Design review of a nanobody against the Entomospira V-type ATPase F subunit

The starting design was a 119-residue nanobody (VHH) directed at the F subunit of the vacuolar H+-transporting two-sector ATPase from Entomospira. Nothing was measured in a lab: all structures and outcomes here were computed. Residues are numbered sequentially along each chain, not by an antibody scheme.

Target sequence: MQYYVIGGEDVVLGFHMAGVAGSAVHDEEEVKESFREALSRSDVSVILIEESMADLIRDDVDNYIFSHEFPLICEIPGTQGRDQSRPSLRDLAVRAMGVKI

Starting nanobody: QVQLVESGGGLVQAGGSLRLSCAASGSTFITLRAGWYRQAPGKQRELVATIALSGHANYADSVKGRFTISRDNAKNTVYLQMNSLKPEDTAVYYCRHFVAIGGDVESYWGQGTQVTVSS

In silico complex, binder last:
Amino acid sequence: MQYYVIGGEDVVLGFHMAGVAGSAVHDEEEVKESFREALSRSDVSVILIEESMADLIRDDVDNYIFSHEFPLICEIPGTQGRDQSRPSLRDLAVRAMGVKI
Amino acid sequence: QVQLVESGGGLVQAGGSLRLSCAASGSTFITLRAGWYRQAPGKQRELVATIALSGHANYADSVKGRFTISRDNAKNTVYLQMNSLKPEDTAVYYCRHFVAIGGDVESYWGQGTQVTVSS
Repeated sequence: MQYYVIGGEDVVLGFHMAGVAGSAVHDEEEVKESFREALSRSDVSVILIEESMADLIRDDVDNYIFSHEFPLICEIPGTQGRDQSRPSLRDLAVRAMGVKI
Repeated sequence: QVQLVESGGGLVQAGGSLRLSCAASGSTFITLRAGWYRQAPGKQRELVATIALSGHANYADSVKGRFTISRDNAKNTVYLQMNSLKPEDTAVYYCRHFVAIGGDVESYWGQGTQVTVSS
């Protein structure tokens, strides 16, 4: 199973340190292009997309989830940690993906 | 390994409500996305509702406005509040958790809970 991360540079860097390929994106158009590219890759089973970036292309993400089972699209938190009631990017990296920070 | 325990199904009259629960437990994991699927006899399993780690929810057109998915991260539990139930909602309902565990993403299914809506 191969992962692909779409997010801001700090999120992409964090996953790159764990060997996860990705695209740093900065605006809606870059997110759309990166999402389309990730979907076209036959070696990608899981797309990890930062929540704020998924929001920029919300209809595309939601429509895809309901029409396709694969690749799996998972929205992940950013590095800012604005909502303490949810797992942070660090929690995800350390506890579930096995990355030391 | 993660175990899912579903509850809350049963028999209800049309127009009634039910609340399904799906608690996940096991080794250290984080639920990245969860959802409820349903399968009526002779039909394919279909996605009914999904909820992201952020809490963003989405629904099949057939249940929009009637069903609400929610999650409690402290309890690793996902809920489906089903209101204004119709006989067409009769199905076995399955929860699914997509989890980050052990350096990988895995998915787990509940055993299913029967929902029967009588007219």

The nanobody sat across a target strand running from Leu72 to Ile76. In CDR1, Leu32 touched target Cys74 and Leu92, Arg33 hydrogen-bonded to the backbone of target Ile73, and Thr28 and Ile30 met the helix carrying Leu92 and Arg95. CDR2 reached from target Pro77 and Pro87 across to Arg58, Asp62 and Phe66. In CDR3, Arg96 formed a salt bridge with target Glu69, Phe98 rested on target Leu72, and Asp104 and Val105 engaged target Tyr3.

Mutations always refer to the nanobody. Each design was built on and compared with the reference, meaning the best design up to that point, initially the starting one.

Design 1. The L32N, I101W variant was predicted to associate with the target about as readily as the reference. In CDR1, Asn32 kept target Cys74 and exchanged Leu92 for Leu72. In CDR3, Trp101 lay against target Arg95 and Gly98 through Lys100, where isoleucine had found no lasting partner. The pose shifted, and the added aromatic surface brought no net gain, so neither mutation was kept.

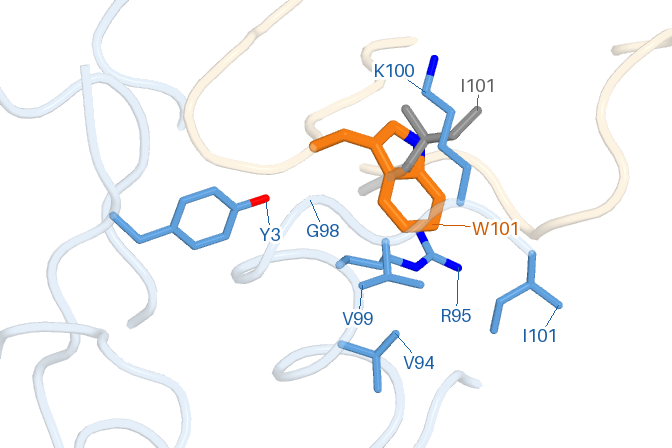
I101W near target Arg95, Gly98, Val99 and Lys100, with the old side chain in gray, the new one in orange and target residues in blue. Each close-up shows one of several predicted models, with close polar atoms joined by dashes; the description keeps to bonds found in a majority of the models.

Design 2. In the computational screen, R33W with G103V was predicted to weaken binding. Trp33 leaned on target Leu72 but lacked arginine's hydrogen bond to the Ile73 backbone. Val103, like the glycine before it, only grazed the target around Met97 and Gly98. The lost bond or a stiffer CDR3 could have been responsible, and both mutations were dropped.

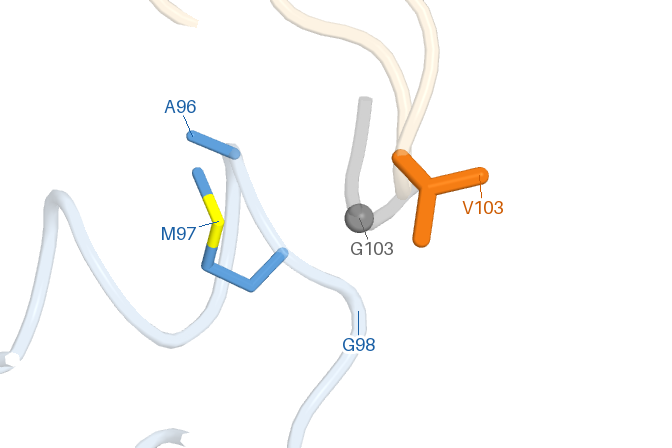
G103V beside target Ala96, Met97 and Gly98.

Design 3. Relative to the reference, G102S seemed in the model to leave complex formation unaffected. Gly102 in CDR3 had made no consistent contact, whereas Ser102 formed a backbone-to-backbone hydrogen bond with target Arg95. A small side chain was evidently tolerated, but the new bond gave no advantage and glycine stayed.

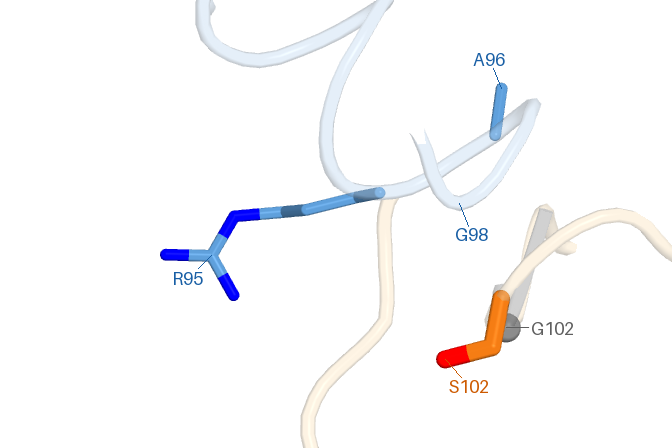
G102S beside target Arg95, Ala96 and Gly98.

Design 4. Making N58Q and I101W left predicted binding about where it was. In CDR2, the longer amide of Gln58 reproduced asparagine's hydrogen bond to target Asp62 and its contact with Phe66. Trp101 gained a main-chain bond to target Ala96, while nanobody Thr28 lost target Arg95. The reference was unchanged.

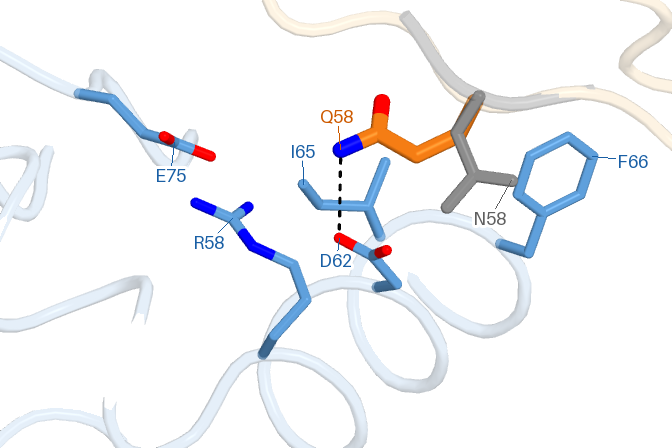
N58Q among target Arg58, Asp62, Ile65, Phe66 and Glu75.

Design 5. With R33I and H56Q introduced, the predicted affinity fell. Ile33 touched target Leu72 and Cys74, but its hydrocarbon side chain could not bond to the Ile73 backbone. Gln56 lay against target Arg58 and Glu75 without histidine's hydrogen bonds to Arg58 and Asp62. Either polar loss might explain the decline, and both mutations were discarded.

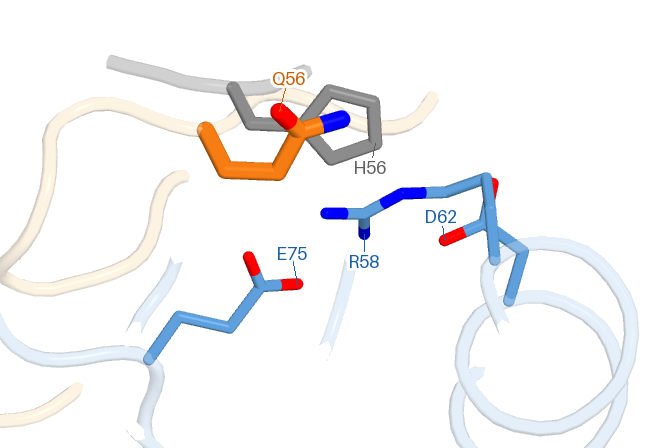
H56Q near target Arg58, Asp62 and Glu75.

Design 6. The I30L, Y59F variant was modelled as associating about as readily as the reference. Leu30 kept target Pro87 and Leu92 and traded Asp91 for Arg95, suggesting that either aliphatic shape suited this patch. Position 59 only skimmed target Phe66, with or without its hydroxyl. Neither mutation was adopted.

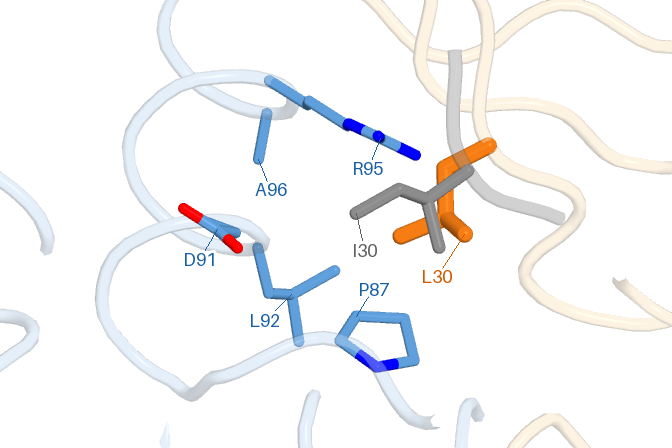
I30L near target Pro87, Asp91, Leu92, Arg95 and Ala96.

Design 7. The screen predicted that L32E with I101K would weaken binding. Glu32 gave up target Cys74 and Leu92 for Leu72 and a salt bridge with Arg95, and the pose moved. Lys101, like isoleucine, found no stable partner. The salt bridge may not have repaid the cost of placing a charge on a hydrophobic patch. The pair was dropped.

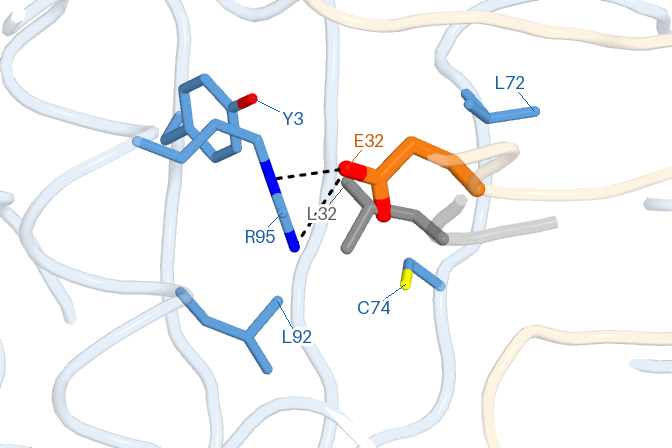
L32E among target Tyr3, Leu72, Cys74, Leu92 and Arg95.

Design 8. Compared with the reference, D104N appeared in the model to favor complex formation. Asp104 in CDR3 had hydrogen-bonded to target Tyr3, whereas Asn104 made a backbone-to-backbone bond with target Ala96. Framework Leu47 also gained target Ile65. Removing the charge may have helped this version of the loop settle against the end of the target helix. This design became the reference.

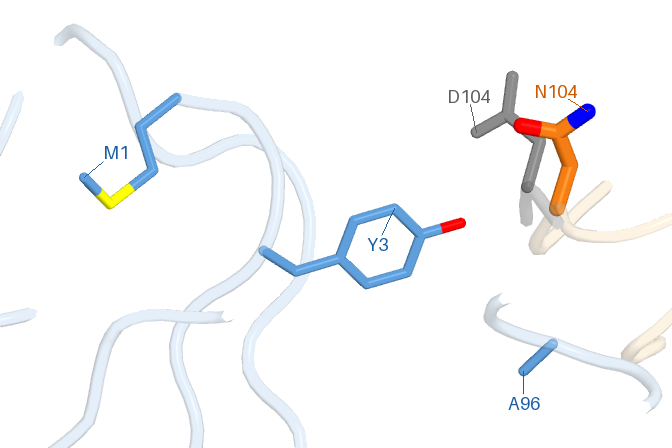
D104N beside target Met1, Tyr3 and Ala96.

Design 9. Making T28S, L53R and V105A sent predicted binding sharply down. Ser28 lost target Arg95. Arg53 abandoned the target prolines, Pro77 and Pro87, that leucine had covered. Ala105 kept its backbone bond to target Tyr3 but no longer nestled against Tyr3 and Val46. Lost nonpolar contact was a likely cause, though it could not be assigned to one mutation. None was kept.

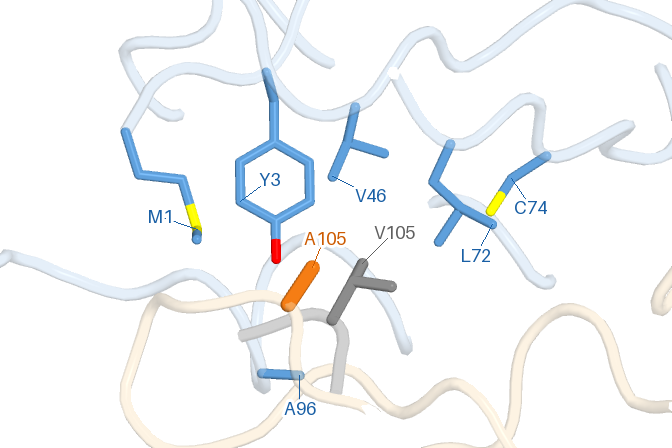
V105A near target Met1, Tyr3, Val46, Leu72, Cys74 and Ala96.

Design 10. With F29P, L32A and G103T introduced, computed affinity fell steeply. The pose shifted, and Pro29 met target Gly98 where phenylalanine had only brushed Arg95. Ala32 was too short to retain leucine's hold on target Cys74 and Leu92. Thr103 lost the backbone bond that glycine made with target Arg95 in this reference. Any of these could have contributed, and all were dropped.

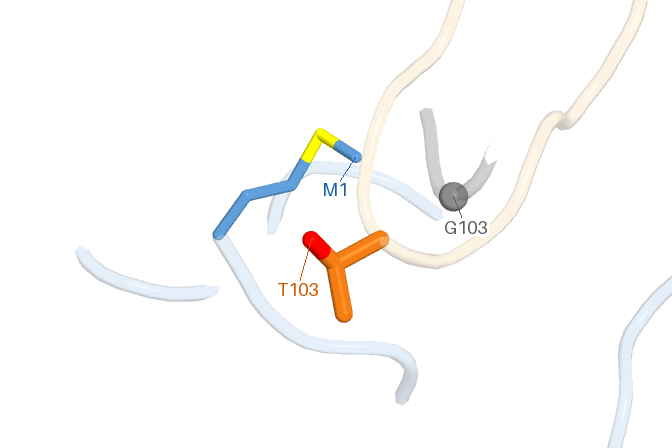
G103T near target Met1, with the old binder laid onto the new pose.

Design 11. The L53I variant was predicted to associate less readily than the reference. Ile53 in CDR2 kept target Pro87 but exchanged Pro77 for Ile76. Branching closer to the backbone may have fitted less well in this setting, although so modest a change in contacts did not clearly explain the result. Leucine stayed.

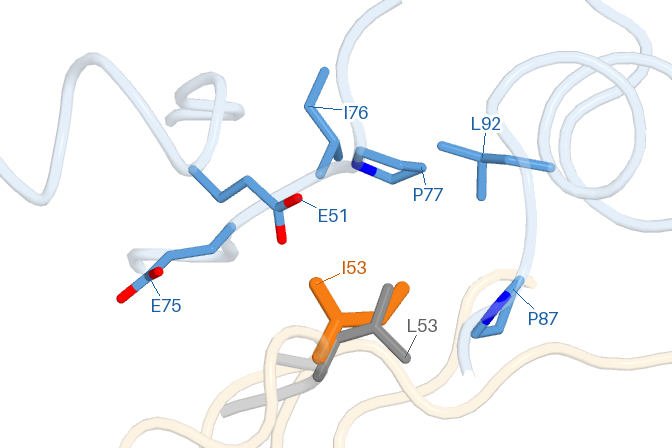
L53I near target Glu75, Ile76, Pro77, Pro87 and Leu92.

Design 12. In the screen, G103N was predicted to weaken binding. Asn103 lost glycine's main-chain bond to target Arg95 and made only glancing contacts, while nanobody Leu32 slipped off target Leu92. This isolated mutation agreed with the earlier valine and threonine designs, suggesting that the loop needed glycine's flexibility or small size. Gly103 was retained.

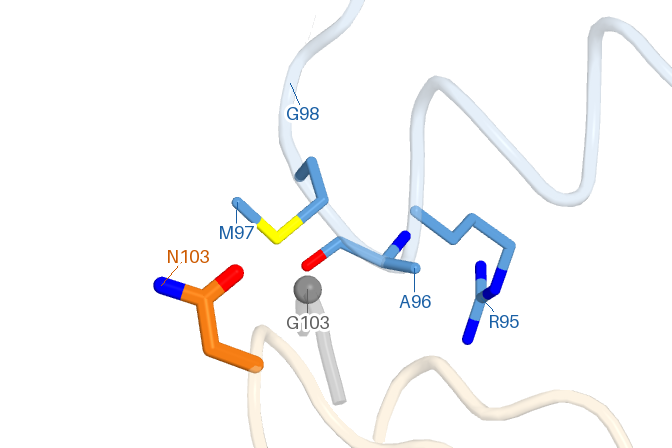
G103N beside target Arg95, Ala96, Met97 and Gly98.

Design 13. Relative to the reference, L53I, N58S and R96F together seemed to favor the modelled complex. This time Ile53 held both target prolines and added Glu75. The smaller Ser58 preserved the hydrogen bond to target Asp62 and the contact with Phe66, which framework Ala60 now touched too. Phe96 gave up the salt bridge to target Glu69 and gained nothing lasting. Since L53I alone had been unfavorable, the gain presumably depended on its companions. All three were carried into the new reference.

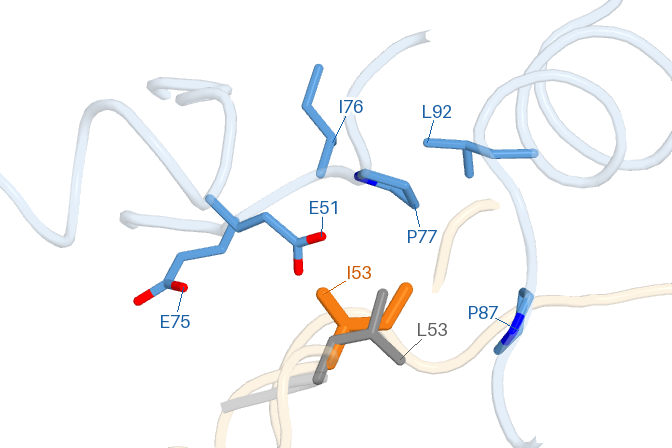
L53I near target Glu51, Glu75, Ile76, Pro77 and Pro87.

Design 14. Making G102I lowered predicted binding by a large margin. Gly102 had formed a backbone bond with target Ala96 in this reference, but Ile102 only brushed Arg95 and Ala96. Nanobody Ala100 also lost target Met97. The branched residue probably disturbed the way CDR3 lay in this particular complex, and it was not kept.

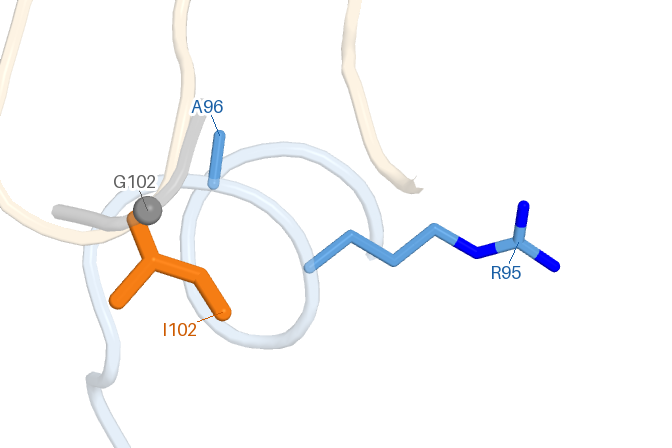
G102I beside target Arg95 and Ala96.

Design 15. With A52H and F96R introduced, the predicted affinity rose. Ala52 in CDR2 had simply touched target Glu75, whereas His52 also reached Cys74 and hydrogen-bonded to the Glu75 backbone. Neighboring Ser54 bonded to that backbone as well. Arg96 restored the salt bridge with target Glu69. Both a better-satisfied strand edge and the recovered charge pair were plausible causes, and the two mutations entered the reference together.

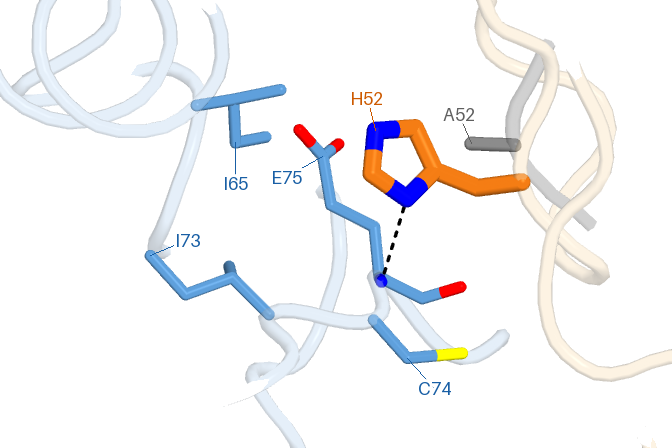
A52H beside target Ile65, Ile73, Cys74 and Glu75.

Design 16. The Y59I, F98Y variant was expected to associate about as readily as the reference. Position 59 remained at the margin of target Phe66. Tyr98 rested on target Leu72 as phenylalanine had, so the ring apparently did the work and the hydroxyl added little. The reference stood.

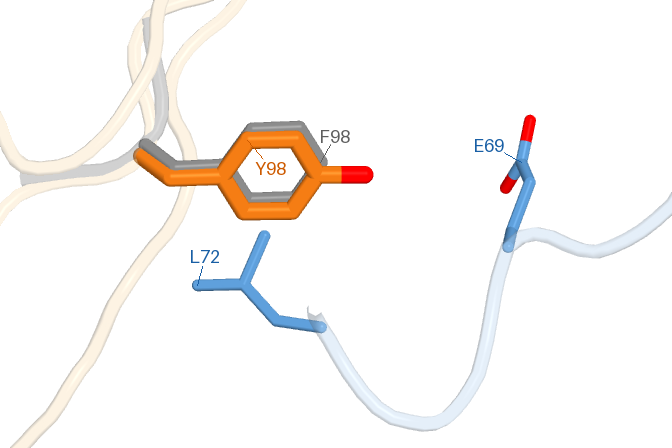
F98Y near target Glu69 and Leu72.

Design 17. The screen predicted that F29G with N104D would leave binding essentially unchanged. Gly29 made a backbone hydrogen bond to target Arg95, which phenylalanine had only skimmed. Asn104 now had just slight contact with the target, as did Asp104 in its place. The earlier benefit of asparagine may have depended on context, or F29G may have offset its loss. Neither mutation was adopted.

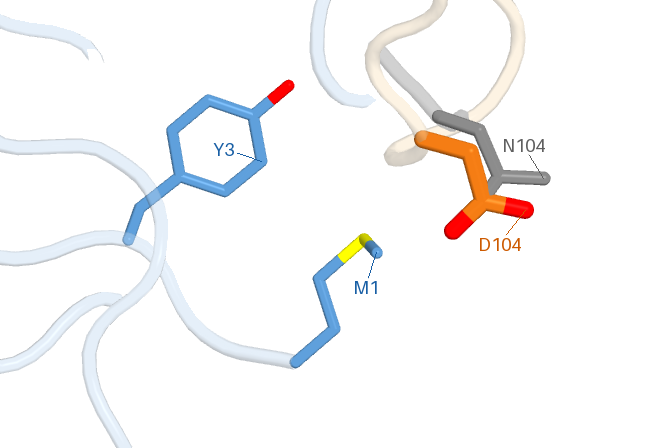
N104D beside target Met1 and Tyr3.

Design 18. Against the reference, L32R, F98I and V105F appeared in the model to disfavor complex formation strongly. Arg32 left the target's Leu72, Cys74 and Leu92 patch, which leucine had been touching lightly. Ile98 kept target Leu72, but Phe105 moved onto Cys74 and lost valine's contacts with Met1, Tyr3 and Val46. The pose shifted and CDR2 shed contacts, perhaps because of the added bulk and charge. All three were rejected.

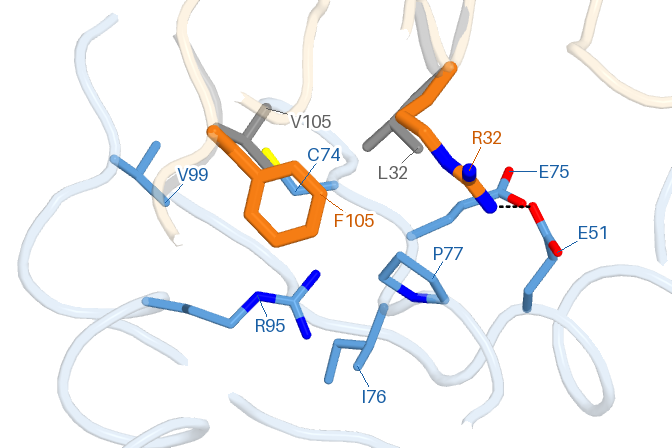
V105F and L32R with target Glu51, Cys74, Glu75, Pro77 and Arg95, the old binder laid onto the new pose.

Design 19. Making H56K and G102I raised predicted binding. Lys56 stayed against target Glu51 and Arg58, but lost histidine's Glu75 contact and its hydrogen bond to Arg58, and brought like charges close together. Those contacts did not explain a gain. Ile102 lay against target Met97 and Gly98, and nanobody Ser54 gained a bond to target Glu51. Unlike in design 14, Gly102 had no stable contact to lose here, which may be why isoleucine now fitted. Both mutations were kept, with neither isolated as the cause.

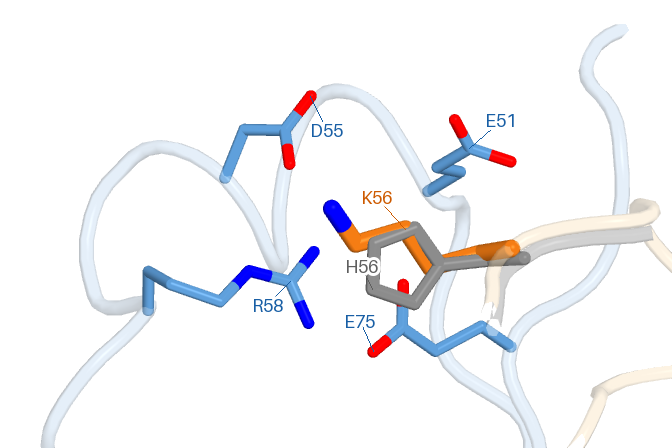
H56K among target Glu51, Asp55, Arg58 and Glu75.

Design 19 was the best overall, carrying A52H, L53I, H56K, N58S, G102I and D104N. It was predicted to bind far better than the starting design, with a confidently modelled interface.

Final nanobody: QVQLVESGGGLVQAGGSLRLSCAASGSTFITLRAGWYRQAPGKQRELVATIHISGKASYADSVKGRFTISRDNAKNTVYLQMNSLKPEDTAVYYCRHFVAIIGNVESYWGQGTQVTVSS

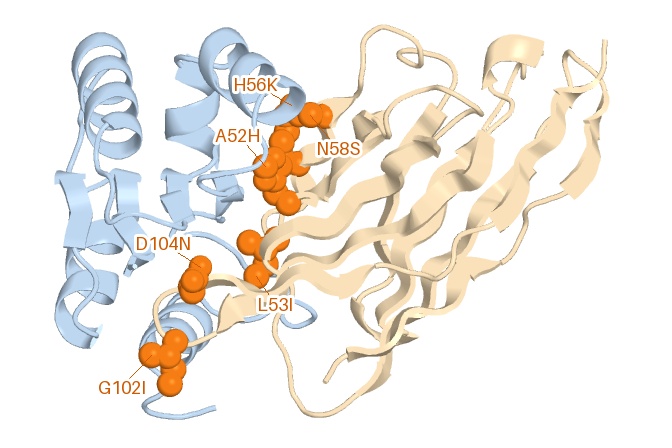
The whole final complex, with the target in pale blue, the binder in pale orange and side chains that differ from the start as orange spheres.

The predictions favored a binder that hydrogen-bonded to the backbone of the target's Leu72 to Ile76 strand and covered the hydrophobic surface around it. Arg33 addressed target Ile73, while His52 and Ser54 addressed target Glu75. The nonpolar cover came from Ile30 and Leu32 near target Leu92, an aliphatic residue at 53 near target Pro87, phenylalanine or tyrosine at 98 on target Leu72, and Val105 on target Val46.

Toward the edges, the models favored a neutral hydrogen-bonding residue at 58 for target Asp62, with framework Leu47 and Ala60 against target Phe66. Arg96 paired with target Glu69, although one improved design did without it. In CDR3, glycine was preferred at 103, while the value of Asn104 and Ile102 appeared to depend on the rest of the binder.

The clearest thing to avoid was a side chain at 103. Designs that replaced Arg33, put a charge or alanine at 32, put arginine at 53 or resized Val105 also fared worse in the predictions, though always alongside other mutations. L53I and G102I were each unfavorable alone yet part of a later gain, so the predictions favored judging such mutations in their full context.